The target is a YlbF family regulator from unclassified Spirochaetota.

Target sequence: MEKYEFIVEKARELARMIENNEITVRYRESVEKMKHDAVAQRLLAELVRIGGELNNISGTDAEMTTGKAELEMLKNEFDNNIIVKDHILAQKEYLDMIKMVQERIKNPEM

Starting nanobody sequence: QVQLQESGGGLVQAGGSLRLSCTVSGRIDEDGTFGWFRQAAGKGREFVAAMLSVLNTEYHTDSVKGRFTISKDSAKNTMYLQMNSLKPEDTAVYYCAHSGPGFGIFWKGHDFNWGQGTQVTVSS

Structure prediction before any mutation:
Amino acid sequence: MEKYEFIVEKARELARMIENNEITVRYRESVEKMKHDAVAQRLLAELVRIGGELNNISGTDAEMTTGKAELEMLKNEFDNNIIVKDHILAQKEYLDMIKMVQERIKNPEM
Amino acid sequence: QVQLQESGGGLVQAGGSLRLSCTVSGRIDEDGTFGWFRQAAGKGREFVAAMLSVLNTEYHTDSVKGRFTISKDSAKNTMYLQMNSLKPEDTAVYYCAHSGPGFGIFWKGHDFNWGQGTQVTVSS
């Protein structure tokens, strides 16, 4: 443990830089907005419920068609929600940053 | 994609507890959705609980709220459903499911990956 102390301290510095980065802050703010937006939360709960209840289920053609139509309407409403759209963009930027950092750690000569 | 296997089902008396496990082969998608669903004899599949990893939030159907808890142990690649205060109405085959990435099934064209199910029977 002590023989790795310097390396661990550099990792802590990197972690603090990542956590303070504007991309990380924006991503975490977008998560909080999603968690506190009643419309987004309702849509998420319904998408998970209906999507899972309909997945891989053989029903009557009428029941399947009605369920799929409701699911598509919910997905469209979800995808067009501004808080959801902002979160998806912030998440992508955050994950891209994390991936680049991980790649450089694995391959320092890249 | 991932392979899921449930365990921990069985026979329990009303008021009792069970913990279901869902072992995932391979690495769990950190931004995916894990869920538990159940199917009682003669009924359609019913949503029980989900954990949306990207939001670190949990959802439960009203009938199990306060009684069931979904969780994970990343070191063991295992998801759990802790079921307390069990009622005969909870009798069903329980399925774990995973969908990723994103917030649910069919978003970006993903389906849930399903386990084979484990029977839970609650006697009065």
């Amino acid at each position: 443990m002590e023989k790795y102390e310097f390396i661990v301290e550099k990792a802590r510095e990197l972690a603090r830089m990542i956590e303070n980065n504007e991309i990380t802050v924006r991503y975490r703010e977008s998560v909080e907005k999603m968690k506190h937006d009643a419309v987004a939360q309702r849509l998420l709960a319904e998408l998970v419920r209906i999507g899972g209840e309909l997945n891989n289920i053989s029903g009557t053609d009428a029941e399947m068609t009605t369920g799929k139509a409701e699911l598509e309407m919910l997905k469209n409403e979800f995808d067009n929600n501004i808080i959801v759209k902002d979160h998806i963009l912030a998440q992508k930027e955050y994950l891209d940053m994390i991936k680049m950092v991980q790649e450089r750690i694995k391959n320092p000569e890249m | 994609q991932v392979q899921l296997q449930e365990s921990g089902g069985g026979l329990v008396q009303a008021g009792g507890s069970l913990r279901l496990s869902c072992t995932v082969s391979g690495r769990i998608d950190e931004d995916g959705t894990f869920g538990w669903f159940r199917q009682a004899a003669g009924k359609g599949r019913e949503f029980v609980a989900a954990m949306l990893s990207v939001l670190n939030t949990e959802y439960h159907t009203d009938s199990v709220k306060g009684r069931f808890t979904i969780s994970k142990d990343s070191a063991k690649n295992t998801m759990y459903l802790q079921m307390n205060s069990l009622k005969p109405e909870d009798t069903a085959v329980y399925y774990c499911a995973h969908s990723g990435p994103g917030f649910g099934i069919f978003w970006k064209g993903h389906d849930f990956n399903w386990g084979q199910g484990t029977q839970v029977t609650v006697s009065s």

The structures and binding effects described here, however plausible, were computed rather than measured.

## Mutant 1: L55->N/G104->M

In the starting nanobody, the first template, L55 in CDR2 rested against target M34, and G104 in CDR3 grazed target V48 (numbering is sequential along each chain). Carrying L55->N/G104->M, the modelled complex appeared less stable than the template. No reliable pose emerged. A polar side chain may have suited the methionine poorly, or the added bulk at 104 may not have fitted.

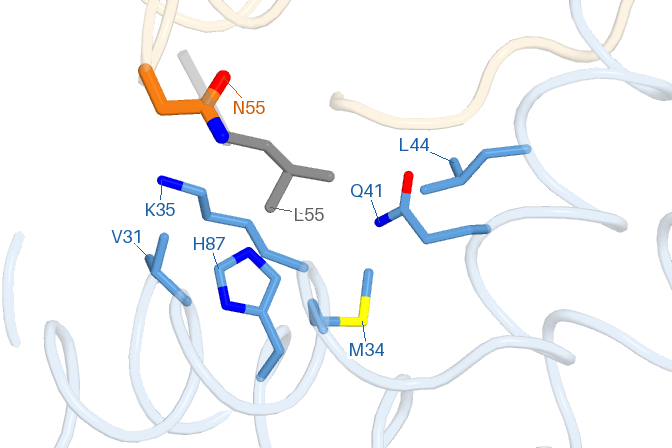
L55->N on the template's pose near target M34 and L44, with the old side chain gray, the new one orange and target residues blue. Only one of the repeated predictions is pictured each time, with dashes for its possible hydrogen bonds; the description keeps to bonds found in a majority of the models.

## Mutant 2: L52->D/F103->P

The binder's L52 in CDR2 touched target L44, while F103 in CDR3 sat among target M34, L44, F78 and H87. Under L52->D/F103->P, predicted affinity moved downward. The binder could not be placed with confidence, perhaps because a charge beside the target's leucine is costly to bury.

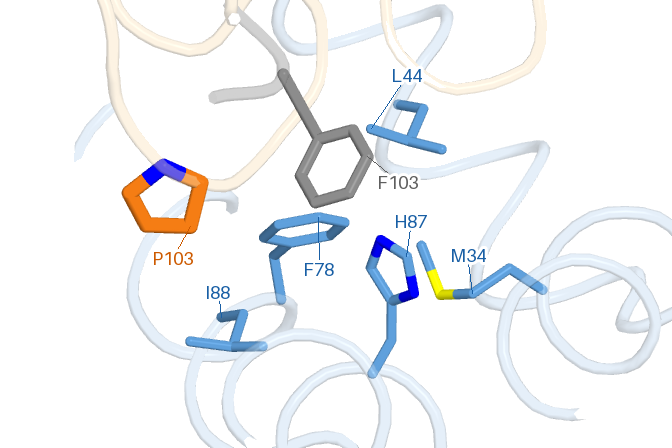
F103->P on the template's pose, among target M34, L44, F78 and H87.

## Mutant 3: F103->D/F112->Y

Within CDR3, F103 occupied that largely hydrophobic patch, and F112 lay over target G51, G52 and N55. The F103->D/F112->Y mutant's computed affinity probably sank below the template's. There was no dependable pose, but aspartate seems a poor substitute for a ring in such greasy surroundings.

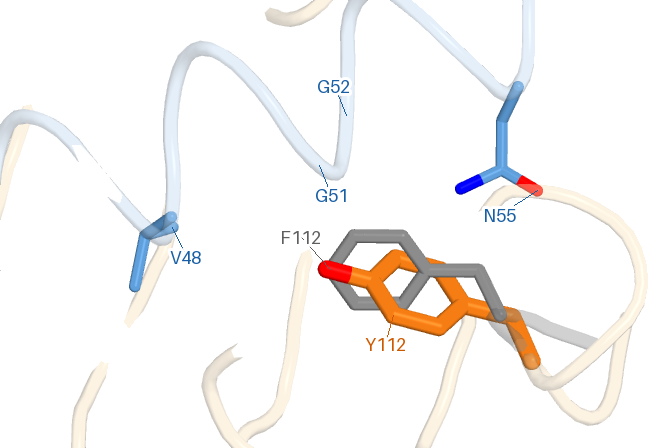
F112->Y beside target G51, G52 and N55.

## Mutant 4: F103->E/F112->Y

The same two contact rings were replaced, now with glutamate at 103. For F103->E/F112->Y, the predicted result was a loss of binding relative to the template. The pose was again uncertain. A longer side chain presumably did not solve the problem of the charge.

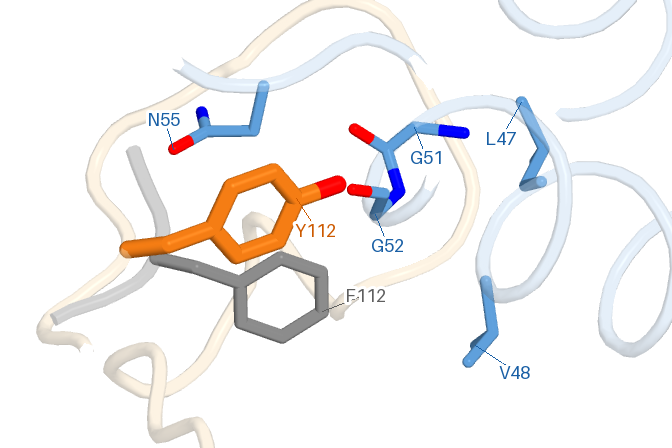
F112->Y on the template's pose, near target V48, G52 and N55.

## Mutant 5: F103->P/F112->Y

Here proline replaced the binder's ring beside target L44 and F78, with tyrosine again replacing the ring over the target's glycines. Predicted binding after F103->P/F112->Y: unchanged, tentatively. The template stayed.

In a shifted pose, P103 only brushed target Q91, while Y112 kept the old packing and hydrogen-bonded to the backbone of target V48. Mutants 3 to 5 differed only at 103, which suggests that an acid there hurt more than losing the ring.

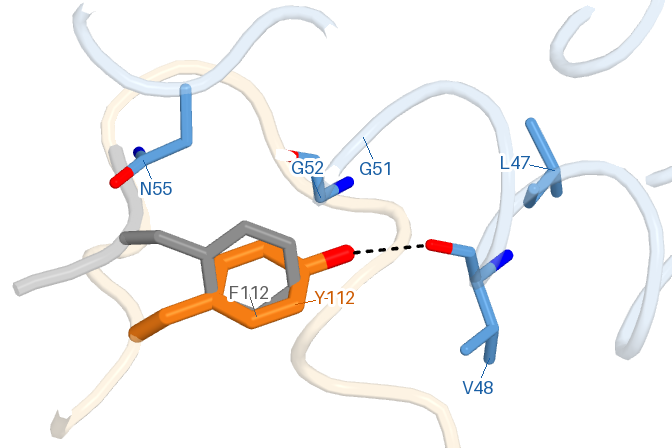
F112->Y with target V48, G51, G52 and N55.

## Mutant 6: F106->Q/F112->N

In CDR3, F106 skimmed target G51 and N55, where F112 made fuller contact. Carrying F106->Q/F112->N, the complex was predicted to be less stable than the template. No clear pose resulted. Glycines leave a flat stretch of helix exposed, which rings may cover better than polar amides.

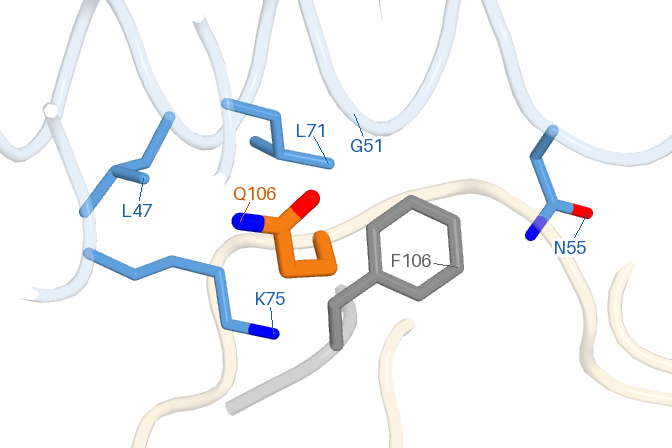
F106->Q on the template's pose, near target L47, G51 and N55.

## Mutant 7: D31->Y/A50->V

D31 in CDR1 just reached target Q91 and L95, and A50 in CDR2 lightly met target V48. Under D31->Y/A50->V, modelled affinity moved downward. Both edits added bulk, but without a trustworthy pose the cause remained unclear.

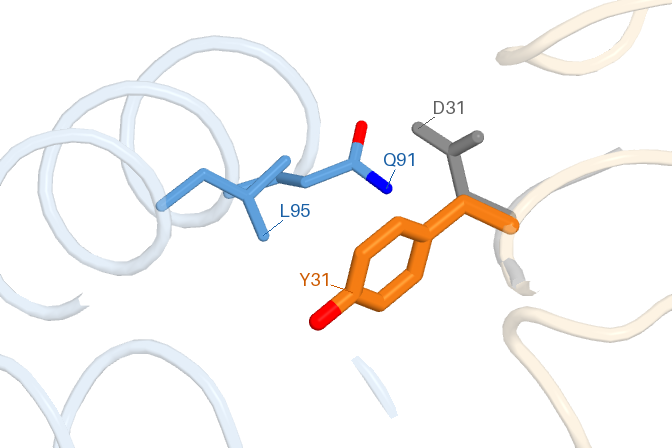
D31->Y on the template's pose, beside target Q91 and L95.

## Mutant 8: T33->L/F106->A

T33 in CDR1 leaned on target V48, and the binder's F106 grazed target G51 and N55. This mutant's predicted affinity probably stayed level with the template's, and neither edit was kept.

The pose shifted, with L33 still on target V48 and A106 against target I88. The binder's F103 lost target M34 and H87, so gains and losses may have cancelled.

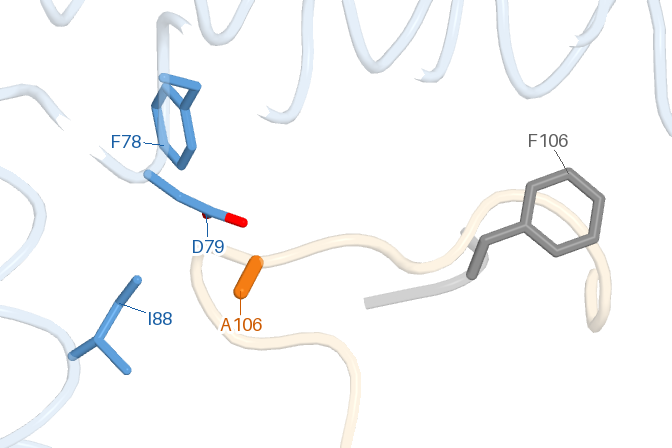
F106->A near target F78 and I88, with the old binder laid onto the new pose.

## Mutant 9: Y59->R/F112->V

Y59 in CDR2 hydrogen-bonded to target Q41 and touched target A45, while F112 covered the target's glycine pair. For Y59->R/F112->V, the computed result was weaker binding than the template's. No convincing pose emerged, and losing either aromatic contact could have been responsible.

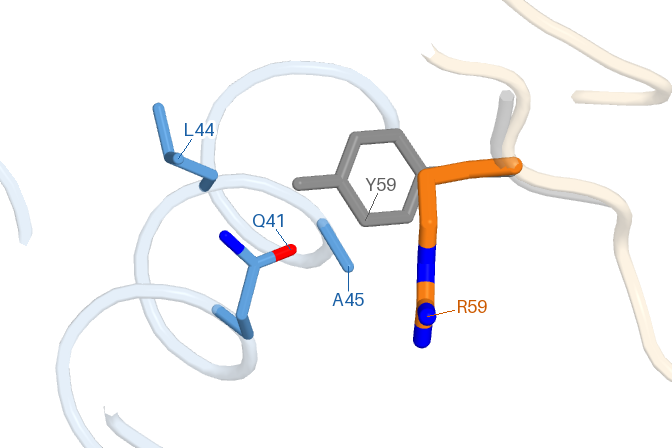
Y59->R on the template's pose, near target Q41, L44 and A45.

## Mutant 10: L55->Y/I105->V

The binder's L55 touched target M34, whereas I105 in CDR3 had no consistent partner. Predicted binding after L55->Y/I105->V: improved, tentatively. This became the template.

Y55 spread across target M34, K35, L44 and H87 and hydrogen-bonded to the histidine. A ring with a polar tip plausibly suits that mixed surface. V105 still made no steady contact, although neither edit was tested alone.

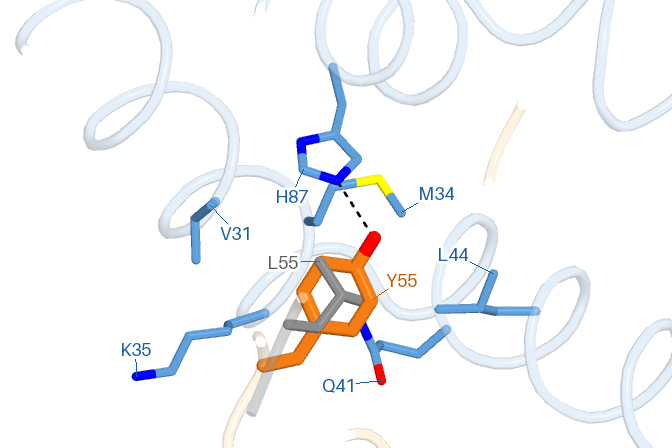
L55->Y among target M34, K35, L44 and H87.

## Mutant 11: L52->I/V105->F

The binder's L52 lay against target L44, and V105 had no lasting contact. Carrying L52->I/V105->F, the modelled complex appeared more stable than the template, and both edits were carried forward.

I52 kept its contact, F105 reached target L44, F78 and I88, and the binder's W107 also met target F78. Fuller coverage of the hydrophobic patch is a likely explanation for the pair's gain.

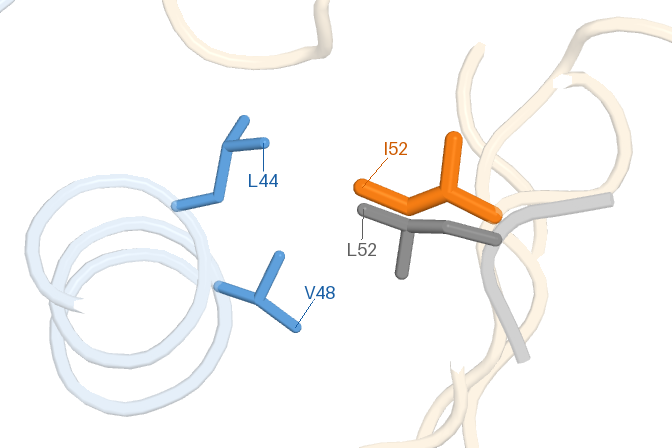
L52->I beside target L44 and V48.

## Mutant 12: V54->T/Y55->I

V54 in CDR2 brushed target Y27 and V31, while Y55 contacted target V31, M34, K35, L44 and H87. Under V54->T/Y55->I, predicted affinity did not move appreciably, and the template was retained.

Of the tyrosine's partners, I55 kept only target V31. New packing by the binder's I52 and F105 around target V48 may have compensated.

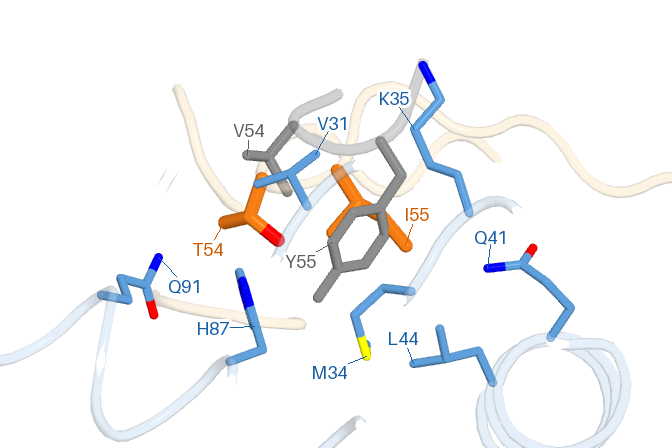
V54->T/Y55->I near target V31, M34, K35 and H87.

## Mutant 13: V54->T/D111->Y

The binder's V54 sat at the edge of target Y27 and V31, and D111 in CDR3 hydrogen-bonded to target N55. The V54->T/D111->Y mutant's computed affinity probably rose above the template's, making it the new template.

Y111 packed against target N55, while T54 made only glancing contacts. The pose shifted, bringing framework F37 onto target N55 and giving framework R45 a backbone-to-backbone hydrogen bond with target I57. This reseating may have outweighed the contacts lost at target V48, R49 and E53.

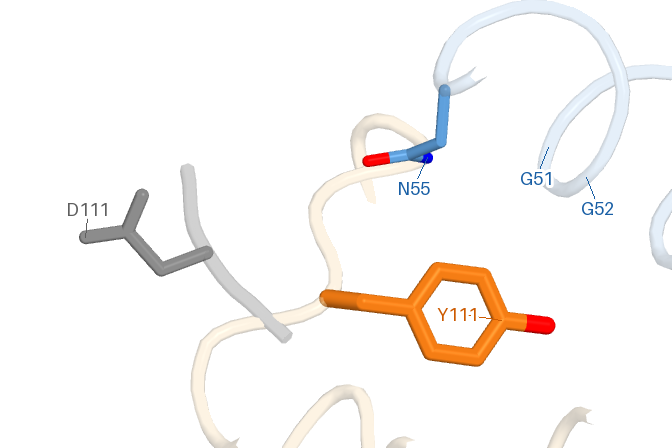
D111->Y near target G51, G52 and N55, with the old binder laid onto the new pose.

## Mutant 14: D31->N/T57->F

The binder's D31 grazed target Q91, while T57 in CDR2 hydrogen-bonded to target Q41 and rested on target L44 and A45. For D31->N/T57->F, the predicted result was a loss of binding relative to the template.

N31 gained a hydrogen bond to target Y27. F57 added contact with target V48 but lacked the bond to target Q41, which may have mattered more.

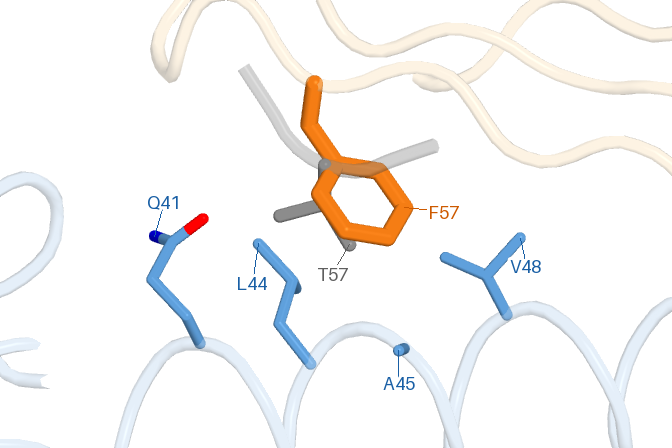
T57->F beside target Q41, L44, A45 and V48.

## Mutant 15: T57->F/G109->E

The binder's T57 held that bond to target Q41, and the backbone of G109 in CDR3 bonded to target N55. Predicted binding after T57->F/G109->E: sharply reduced, tentatively.

Both hydrogen bonds disappeared. F57 lay on target A45 and V48, E109 scarcely reached target K68, and the pose shifted, costing framework R45 its bonds to target N55 and I57. Losing several polar anchors together could explain the size of the drop.

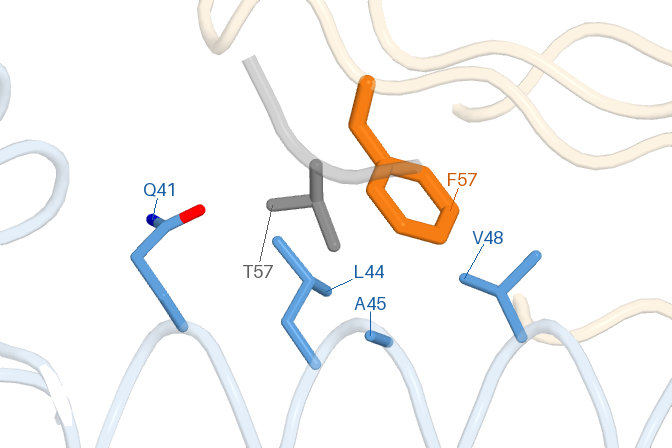
T57->F with target Q41, A45 and V48.

## Mutant 16: Y55->W/G104->A

The binder's Y55 nestled against target M34, L44 and H87, hydrogen-bonding to that histidine and, through its backbone, to target Q41. G104 skimmed target L47. Carrying Y55->W/G104->A, the modelled complex appeared far less stable than the template.

No reliable pose was found. Tryptophan is bulkier and lacks tyrosine's hydroxyl, while alanine may have restricted a loop shape that glycine allowed.

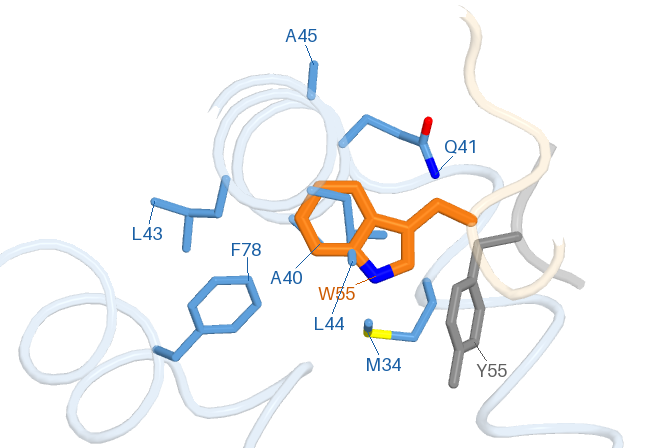
Y55->W on the template's pose, near target M34, Q41 and L44.

## Mutant 17: Y55->G/Y59->D

In CDR2, Y55 covered the target's M34 patch, and Y59 now lay on target V48 and R49. Under Y55->G/Y59->D, predicted affinity moved steeply downward. The binder had no well-defined placement, probably because removing both rings stripped away much of the loop's packing surface.

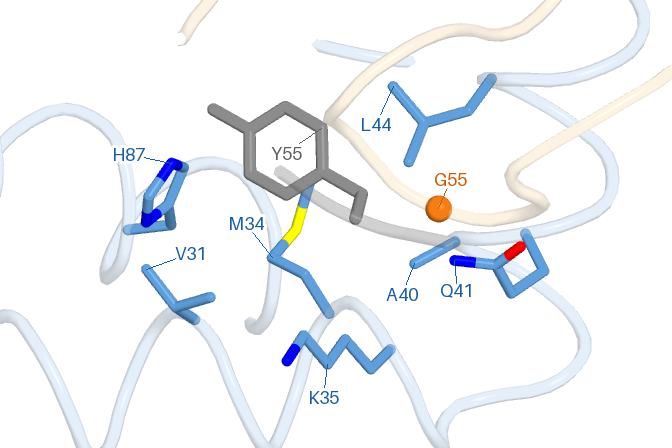
Y55->G on the template's pose, near target M34, L44 and H87.

## Mutant 18: F103->D/G104->E

The binder's F103 pressed against target L44, H87 and I88, and G104 just met target L47. The F103->D/G104->E mutant's computed affinity probably sank below the template's.

Neither acid made steady contact, and in the shifted pose framework R45 lost its bonds to target N55 and I57. As before, negative charge seemed ill suited to this hydrophobic patch.

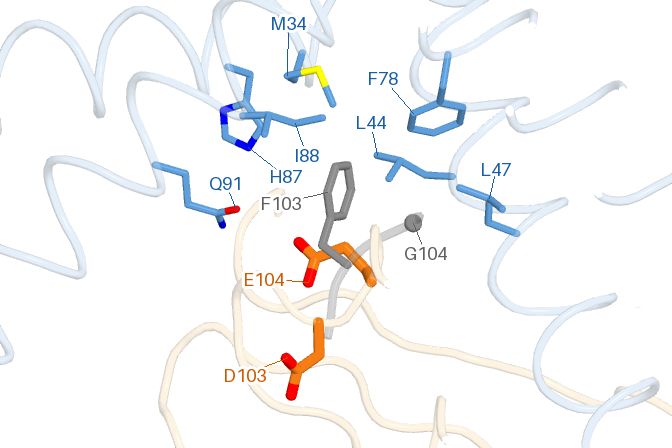
F103->D/G104->E near target L44, L47, H87 and I88.

## What this target wants from a binder

The best design was mutant 13, predicted to bind far better than the start, with moderate confidence in its modelled interface. It carried L52->I/V54->T/L55->Y/I105->F/D111->Y.

Final sequence: QVQLQESGGGLVQAGGSLRLSCTVSGRIDEDGTFGWFRQAAGKGREFVAAMISTYNTEYHTDSVKGRFTISKDSAKNTMYLQMNSLKPEDTAVYYCAHSGPGFGFFWKGHYFNWGQGTQVTVSS

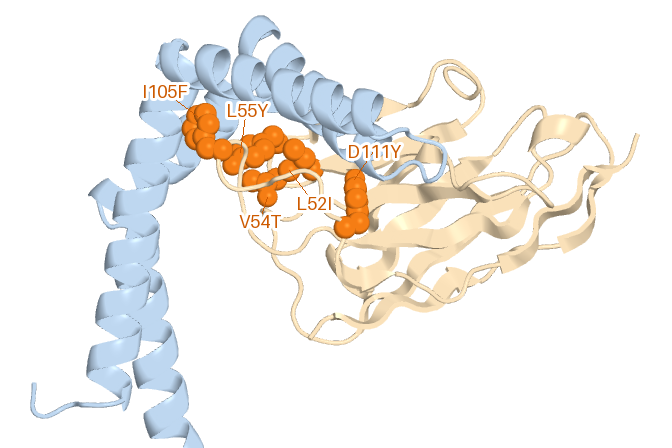
The final complex, with the target pale blue, the binder pale orange and side chains that differ from the start as orange spheres.

The predictions favor aromatic and aliphatic side chains over the target's M34, L44, V48, F78, H87 and I88. The binder supplied I52, Y55, Y59, F103 and F105, with W107 on neighboring target L47. Tyrosine at 55 offered both packing and a hydrogen bond, though isoleucine was tolerated alongside V54->T.

They also favor keeping polar anchors around that patch: a small hydrogen-bonding residue at binder position 57 for target Q41, and the bonds from the binder's R45, F47 and G109 to target N55, N56 and I57. The binder's F37 and Y111 added rings against target N55.

Because edits came in pairs, the warnings are mostly inferences. The clearest is to avoid an acid at binder position 103. The predictions also disfavored every mutant that replaced the binder's G104 or Y59, put phenylalanine at 57, or gave up the aromatic ring at 112.